The target was the NfeD-like C-terminal domain-containing protein from unclassified Cyanobacteriota, or possibly one domain of it.

Target sequence: MMMLLPKTNSLDYAIVDKPIALHQPGRIKYQGTYWKAALADPSCERIEVGESVRVVDRQGITLLVTPVSFESV

Starting antibody Fv, numbered sequentially along each chain: VH: EVQLVESGGGVVQPGGSLRLSCAASGFTVSSYNMHWVRQAPGKGLEWVSVIRAKRGKTYYADSVKGRFSISRDDSKNSLYLQMNSLRTEDTALYYCAKQGKIEVEGNVIELPGMDVWGQGTTVTVSS VL: QSVLTQPPSASGTPGQRVTISCSGSSSISRYAIINWYQQLPGTAPKLLIYSDNNRPSGVPDRFSGSKSGTSASLAISGLQSEDEADYYCAAWVGSRTLVFGGGTKLTVL

This is the structural model for those sequences.
Amino acid sequence: MMMLLPKTNSLDYAIVDKPIALHQPGRIKYQGTYWKAALADPSCERIEVGESVRVVDRQGITLLVTPVSFESV
Amino acid sequence: EVQLVESGGGVVQPGGSLRLSCAASGFTVSSYNMHWVRQAPGKGLEWVSVIRAKRGKTYYADSVKGRFSISRDDSKNSLYLQMNSLRTEDTALYYCAKQGKIEVEGNVIELPGMDVWGQGTTVTVSS
Amino acid sequence: QSVLTQPPSASGTPGQRVTISCSGSSSISRYAIINWYQQLPGTAPKLLIYSDNNRPSGVPDRFSGSKSGTSASLAISGLQSEDEADYYCAAWVGSRTLVFGGGTKLTVL
């Protein structure tokens, strides 16, 4: 059984539903629905489906995300 | 009870090799990102290496790249660090550590931190 | 020099509030996730704060974290003698490397 940690309003994690790459927004499942998502930092080139991300900012209807662990590729 | 126990430390001359082991209990090693972190006597923490859950992609600190190799044996639920071409600056207490997971809105997310640590095993590289 | 810079020491008296800074170099993304670890004398590190400002189960609420850009801060209110320890911040660099700050030795006077 995994130990559950308390959730806070500042803990904004999501799962990638469509890959996110430089200049190529993808999609995340976040807060019960789907959002267009783009990389927050160009030093990360790509995030694959199923990877965990943190939502760190928003530009209009697009969420900016950063990976929460080491890159999968 | 979640537990990590390191072993295999010892005294070795420069240029020598050692293999560290980390036995895990209370969780499946291959389901989590697993790390080695070291601490030289009187010094701070230094990240050494990670092996990722499932497919087992590996990453290394620049200071050990090409000399150290992290691996795991799923049948023994254990993590290993093969250390070759050892140098005096590799002298340290070596910890293995488990990266955590959290649940957010029914999804299991990788925690960006190491939530379980062993007690460490000491490696001394001296002539 | 250091990717994450911490003061080498900090001190306070019981009941005080102390803060420990963690400053990232230009090689750290301003979106980097900062964790904090506590290391009591003679023991392994313990995760104290994750994702900048979240407490794991069992960590008292007198420990708090904050972050602005590449700078992070750990605050300890109601300082107690058992808080005497080394404190480390940690972050990713370039998505392939994890780094620790140099550590801060907290003395409770």

All structures and binding effects here were computed rather than measured, and may be mistaken.

The first variant, VL I33V+S95E, was predicted to bind worse than the starting design, which remained the template. VL I33, in CDR-L1, had rested against target R54 and V68, while VL S95, in CDR-L3, had formed a backbone hydrogen bond with target E71. The variant could not be placed reliably, so a shortened hydrophobic contact and repulsion from target E71 were only possible explanations.

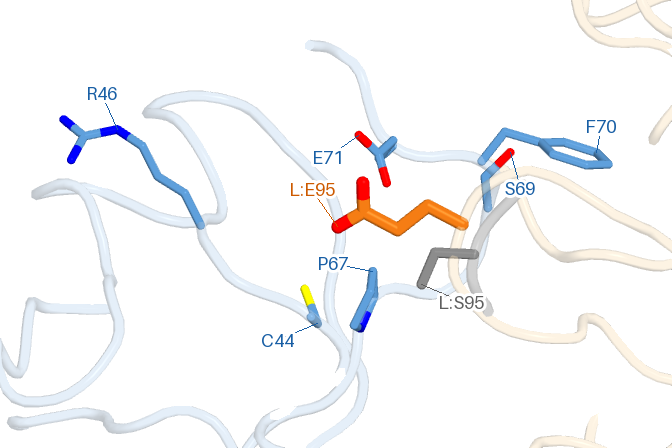
VL S95E, overlaid on the earlier pose near target F70 and E71, with the old side chain gray, the new one orange and target residues blue. Here and below, any dashes link polar atoms that lie close in one sampled model; the text counts only contacts that most of the models share.

VH E105N, in CDR-H3, left predicted binding about the same and was not kept. Glutamate had touched target Q31 and hydrogen-bonded to its backbone. The shorter, neutral asparagine kept the contact without the bond, suggesting that this bond contributed little.

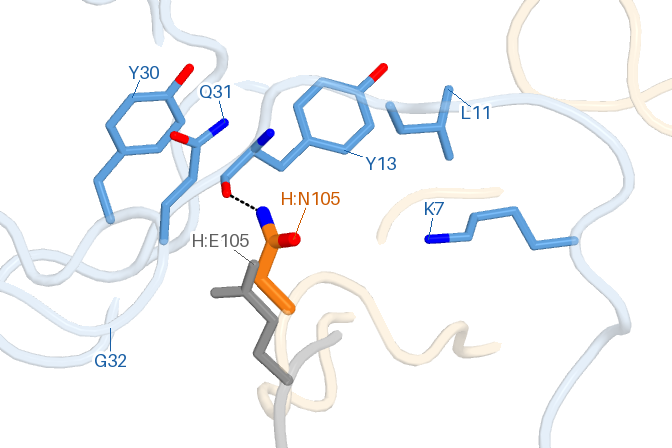
VH E105N near target Y30, Q31 and G32.

VL Y31A+D52G was expected to hurt badly. The ring of VL Y31 had covered target A40 and V56, and VL D52, in CDR-L2, had formed a salt bridge with target R54. No dependable pose emerged, but stripping away both a hydrophobic surface and a complementary charge plausibly explained the loss.

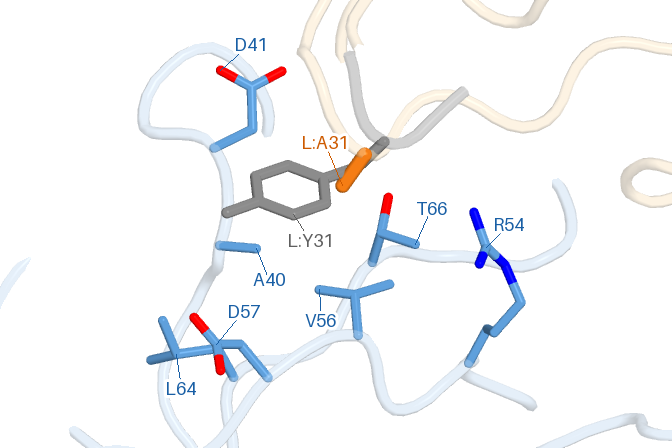
VL Y31A near target A40, R54 and V56.

VH E110D+VL S95Y was predicted to bind better and became the template. VL Y95 kept the backbone bond to target E71, while its ring reached target D41, C44 and P67 and it gained a hydrogen bond to D41. VH D110, in CDR-H3, preserved a backbone bond to target S52, although its charge lay near the likewise negative target E51. The tyrosine's added surface seemed the likelier benefit, but the mutations were not separated.

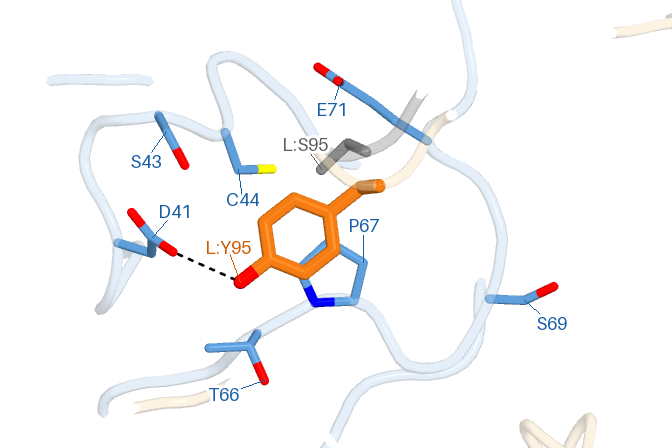
VL S95Y near target D41, C44, P67 and E71.

With VH K101Q+VL I33E, the design was predicted to bind worse. VH position 101, in CDR-H3, lost its backbone bond to target L5. VL E33 gained a salt bridge with target R54 and a hydrogen bond to Y13, but gave up isoleucine's contact with target V68. VH H35 and W47 also left target F70, so the new polar bonds apparently failed to repay the lost contacts.

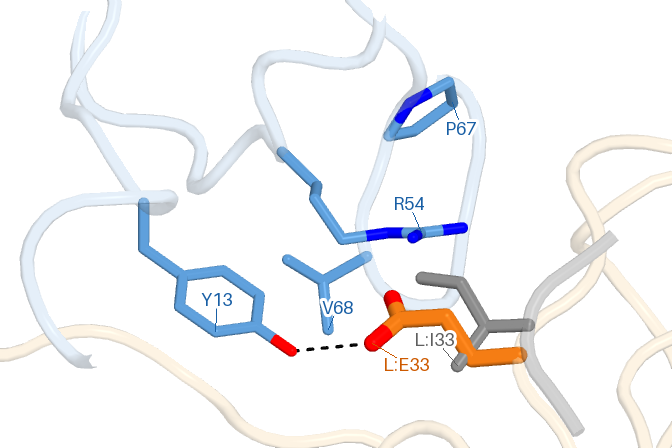
VL I33E near target Y13, R54 and V68.

VH P112V+VL Y50P was expected to hurt. Valine kept the CDR-H3 proline's contact with target V68, and the framework residue VL Y50 had only grazed target P6 before proline lost that contact. The larger change lay elsewhere, as VH H35, W47 and V50 all let go of target F70. Moving prolines, which constrain the backbone, may have disturbed the site's shape.

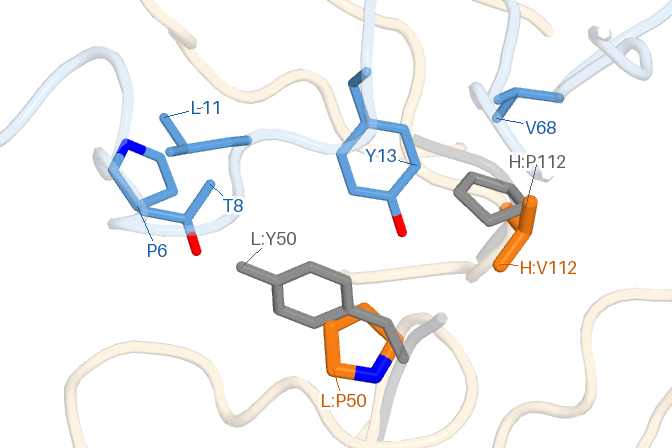
VH P112V and VL Y50P near target P6 and V68.

VL R96K, in CDR-L3, made no appreciable difference to predicted binding and was not adopted. Arginine's salt bridge with target E71 gave way to glancing lysine contacts with F70 and E71. Either the bridge mattered little, or a new bond from VL W92 to the backbone of target V68 helped compensate.

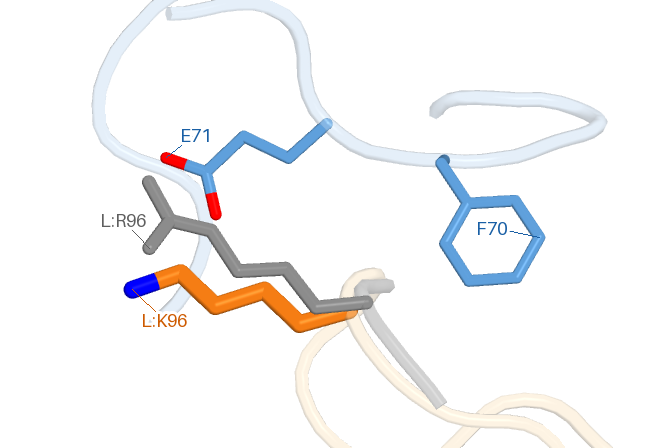
VL R96K near target F70 and E71.

Predicted binding also held level with VH E103R+I109L, both in CDR-H3, so the template stayed. Position 103 went from brushing target L4 and K7 to lying against L4. Leucine met the same target residues as isoleucine had, Y13, A14, I15 and S52, as suited a swap between similar hydrophobic side chains.

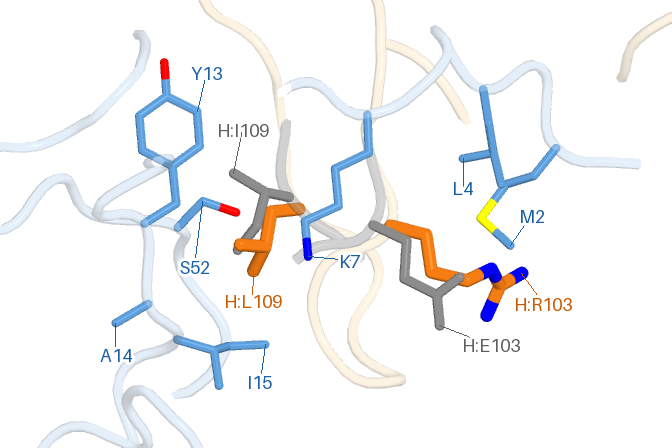
VH E103R and I109L near target L4, Y13 and I15.

VH D110G+VL Y31H was predicted to bind worse. Glycine lost the backbone bond to target S52, perhaps because it loosened the loop. The smaller, more polar histidine still met target V56 and T66 but no longer reached A40. VH H35, W47 and V50 again lost target F70.

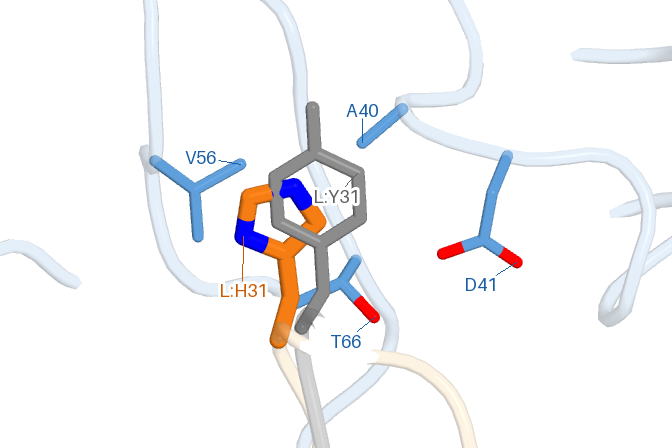
VL Y31H near target A40, V56 and T66.

The pair VL N54F+Y95S was expected to hurt. In CDR-L2, phenylalanine settled against target T8 and S10, which asparagine had only skimmed. Serine at VL 95 retained the backbone bond to target E71 but surrendered the contacts with D41, C44 and P67. This supported a role for the tyrosine, though the phenylalanine could have shared the blame.

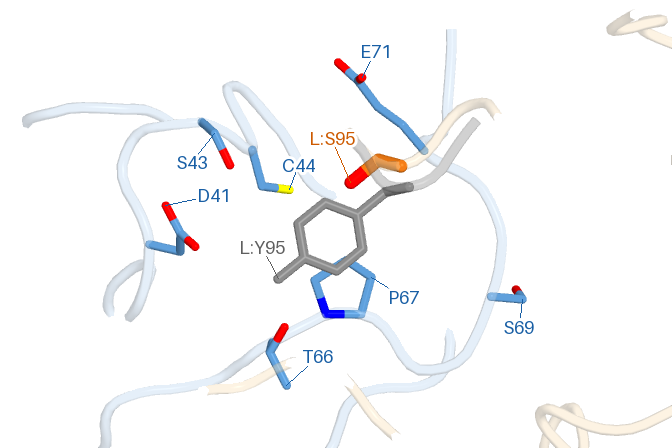
VL Y95S near target D41, C44 and P67.

VH E103F+VL I33D was predicted to bind worse. VH F103 found no lasting partner in place of the faint contacts with target L4 and K7. VL D33, like glutamate before it, formed a salt bridge with target R54 but abandoned V68. The pose shifted and VH contacts with target F70 were lost, hinting that VL 33 needed hydrophobic bulk more than charge.

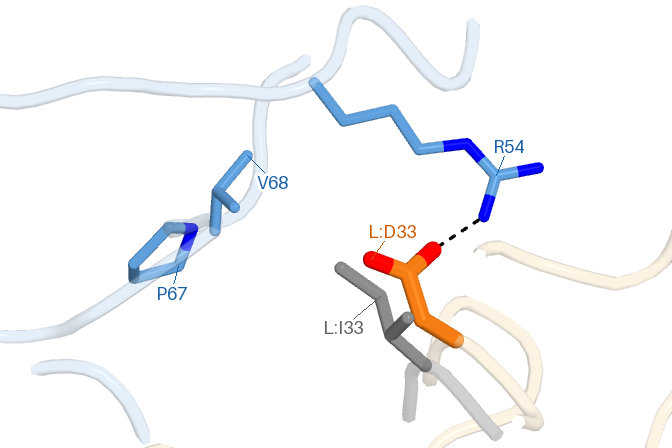
VL I33D near target R54, P67 and V68.

VL Y31F+S51D was expected to help, and both mutations entered the template. Phenylalanine kept the contacts with target A40, V56 and T66, so tyrosine's hydroxyl appeared dispensable. In CDR-L2, aspartate preserved serine's hydrogen bond to target Y13, lay against that residue and added a salt bridge with target R54. Here an acid reached the arginine without displacing VL I33, a plausible though unisolated source of the gain.

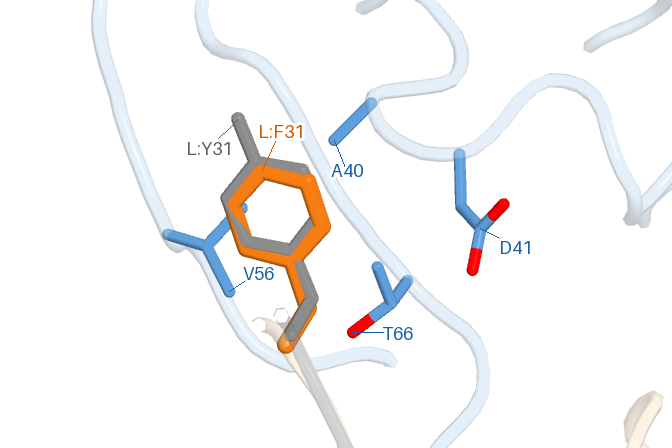
VL Y31F near target A40, V56 and T66.

VH I109T alone was predicted to bind better and was carried forward. Isoleucine in this template had touched target Y13 and S52, whereas threonine met Y13, A14 and I15. Nearby, VH K101 gained contact with target L5, VH I102 with target T8, and VH E103 formed a backbone bond with T8. Since leucine had changed little, the smaller, more polar threonine may have let CDR-H3 settle differently.

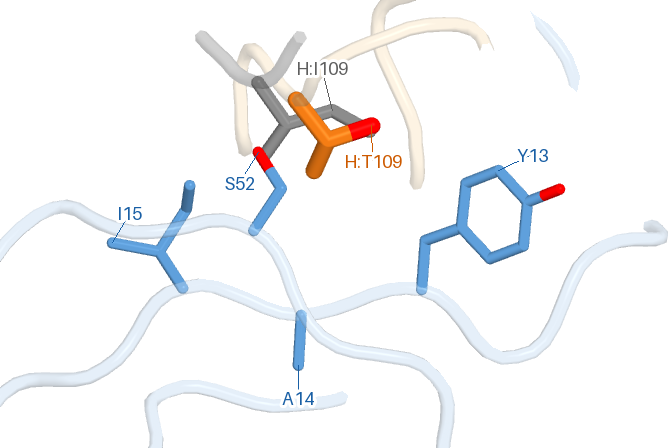
VH I109T near target Y13, A14 and I15.

VH D110W+VL Y95G was predicted to bind far worse. VH D110 had hydrogen-bonded to target S52 and S69, and VL Y95 had spanned target D41, C44, P67, F70 and E71. The resulting pose was too uncertain to interpret, but crowding a polar site while emptying an aromatic one could have accounted for the loss.

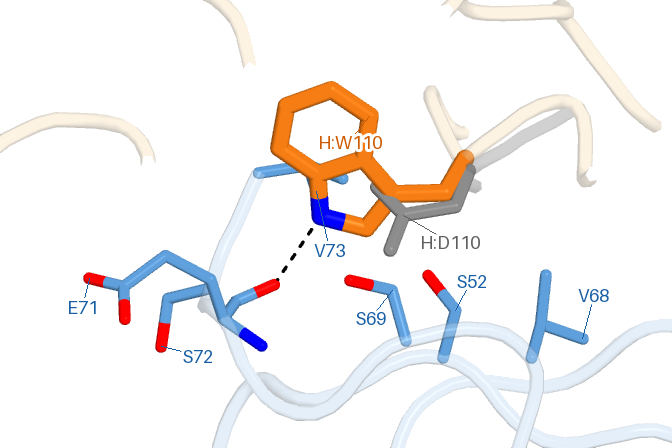
VH D110W near target S52 and S69.

VL W92R+Y95N, both in CDR-L3, was expected to hurt severely. Arginine kept tryptophan's contacts with target S69 and F70 and added hydrogen bonds to the backbone of P67 and V68. Asparagine held on to target E71 but lost D41, C44, P67 and F70. The missing ring at VL 95 was again a suspect, as was a charge beside the hydrophobic target F70.

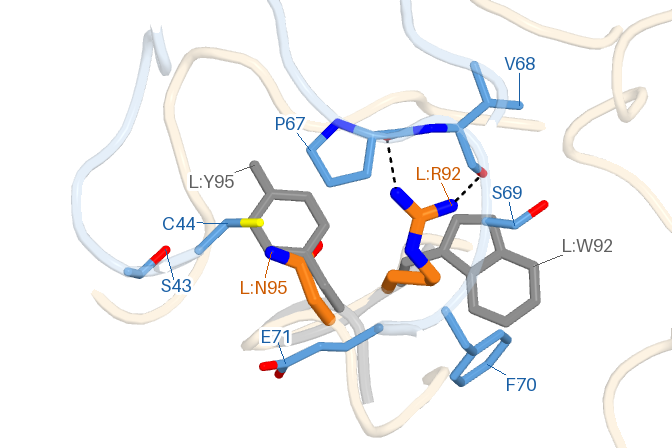
VL W92R and Y95N near target C44, P67 and F70.

VH K57M+VL T97F was predicted to bind much worse. The original residues, in CDR-H2 and CDR-L3, had only brushed target V73 and F70 respectively, and neither replacement made a stable contact. The pose moved, breaking the salt bridge from VH R52 to target E51 and hydrogen bonds from VH Y59 and Q99 to target E71 and S69. The local contacts did not explain so large a disruption.

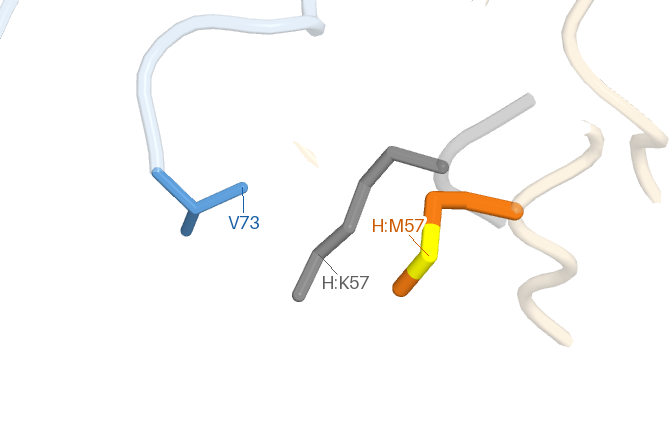
VH K57M near target V73.

VH E105N+VL W92T was predicted to bind better and became the template. VH N105 kept glutamate's contacts with target N9 and Q31 and added backbone hydrogen bonds to T8 and N9. VL T92 gave up target S69 but still touched F70, which VL L98 now reached too. Because VH E105N had been neutral earlier, the gain could have come from the threonine, the changed template or the combination.

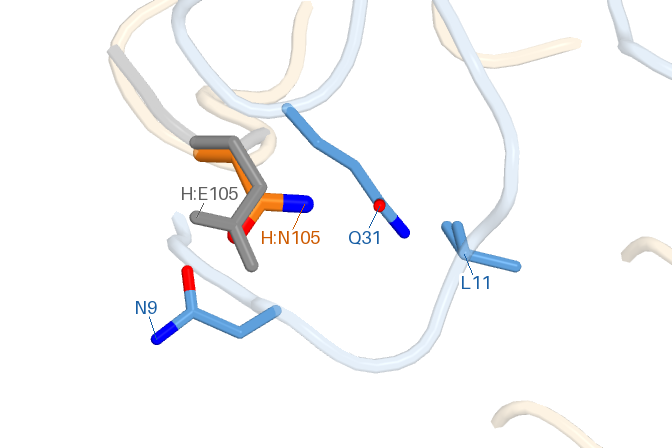
VH E105N near target N9, L11 and Q31.

VH D110F+VL D51R was expected to hurt greatly. Phenylalanine lost aspartate's hold on target S52 and S69 and only grazed Y13 and V68. Arginine kept the hydrogen bond to target Y13, but replaced the salt bridge to R54 with a potentially repulsive charge. The pose shifted, and VH W47 lost target F70.

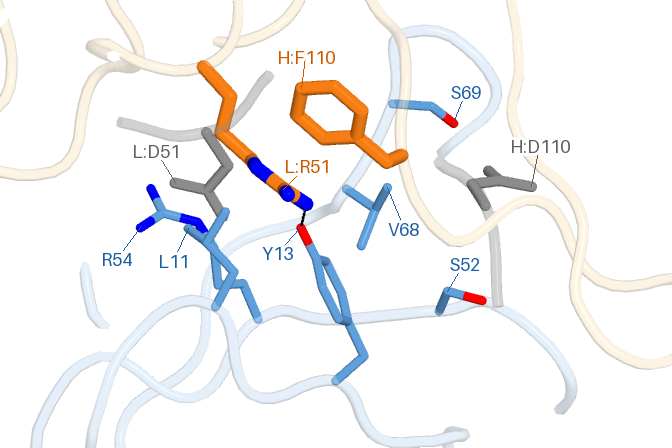
VH D110F and VL D51R near target S52, R54 and S69.

The best design overall carried VH E105N+I109T+E110D and VL Y31F+S51D+W92T+S95Y. It had a confidently modelled interface and was predicted to bind far better than the start.

Final sequence: VH: EVQLVESGGGVVQPGGSLRLSCAASGFTVSSYNMHWVRQAPGKGLEWVSVIRAKRGKTYYADSVKGRFSISRDDSKNSLYLQMNSLRTEDTALYYCAKQGKIEVNGNVTDLPGMDVWGQGTTVTVSS VL: QSVLTQPPSASGTPGQRVTISCSGSSSISRFAIINWYQQLPGTAPKLLIYDDNNRPSGVPDRFSGSKSGTSASLAISGLQSEDEADYYCAATVGYRTLVFGGGTKLTVL

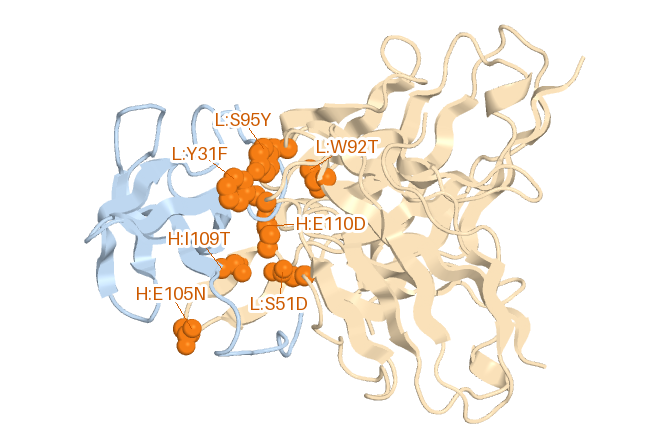
The final complex, with the target pale blue, the binder pale orange and side chains that differ from the start as orange spheres.

The predictions favored enclosing target F70 with VH H35, W47, V50 and Y59 and VL T92 and L98. They favored aromatic rings at VL 95, against target D41, C44 and P67, and at VL 31, over target A40 and V56. Target R54 was best served by aspartate at VL 51, with isoleucine at VL 33 also covering target V68. In CDR-H3, the preferred residues were compact and polar: threonine at VH 109 against target Y13 and I15, aspartate at VH 110 beside target S52, and, less certainly, asparagine at VH 105.

The changes to avoid, all inferred from paired mutations, were smaller side chains at VL 31 or 95 that gave up the six-membered ring, acids at VL 33, a positive charge at VL 51, and glycine or aromatic bulk at VH 110. New salt bridges and hydrogen bonds were not favored when they came at the cost of the hydrophobic contacts around target F70.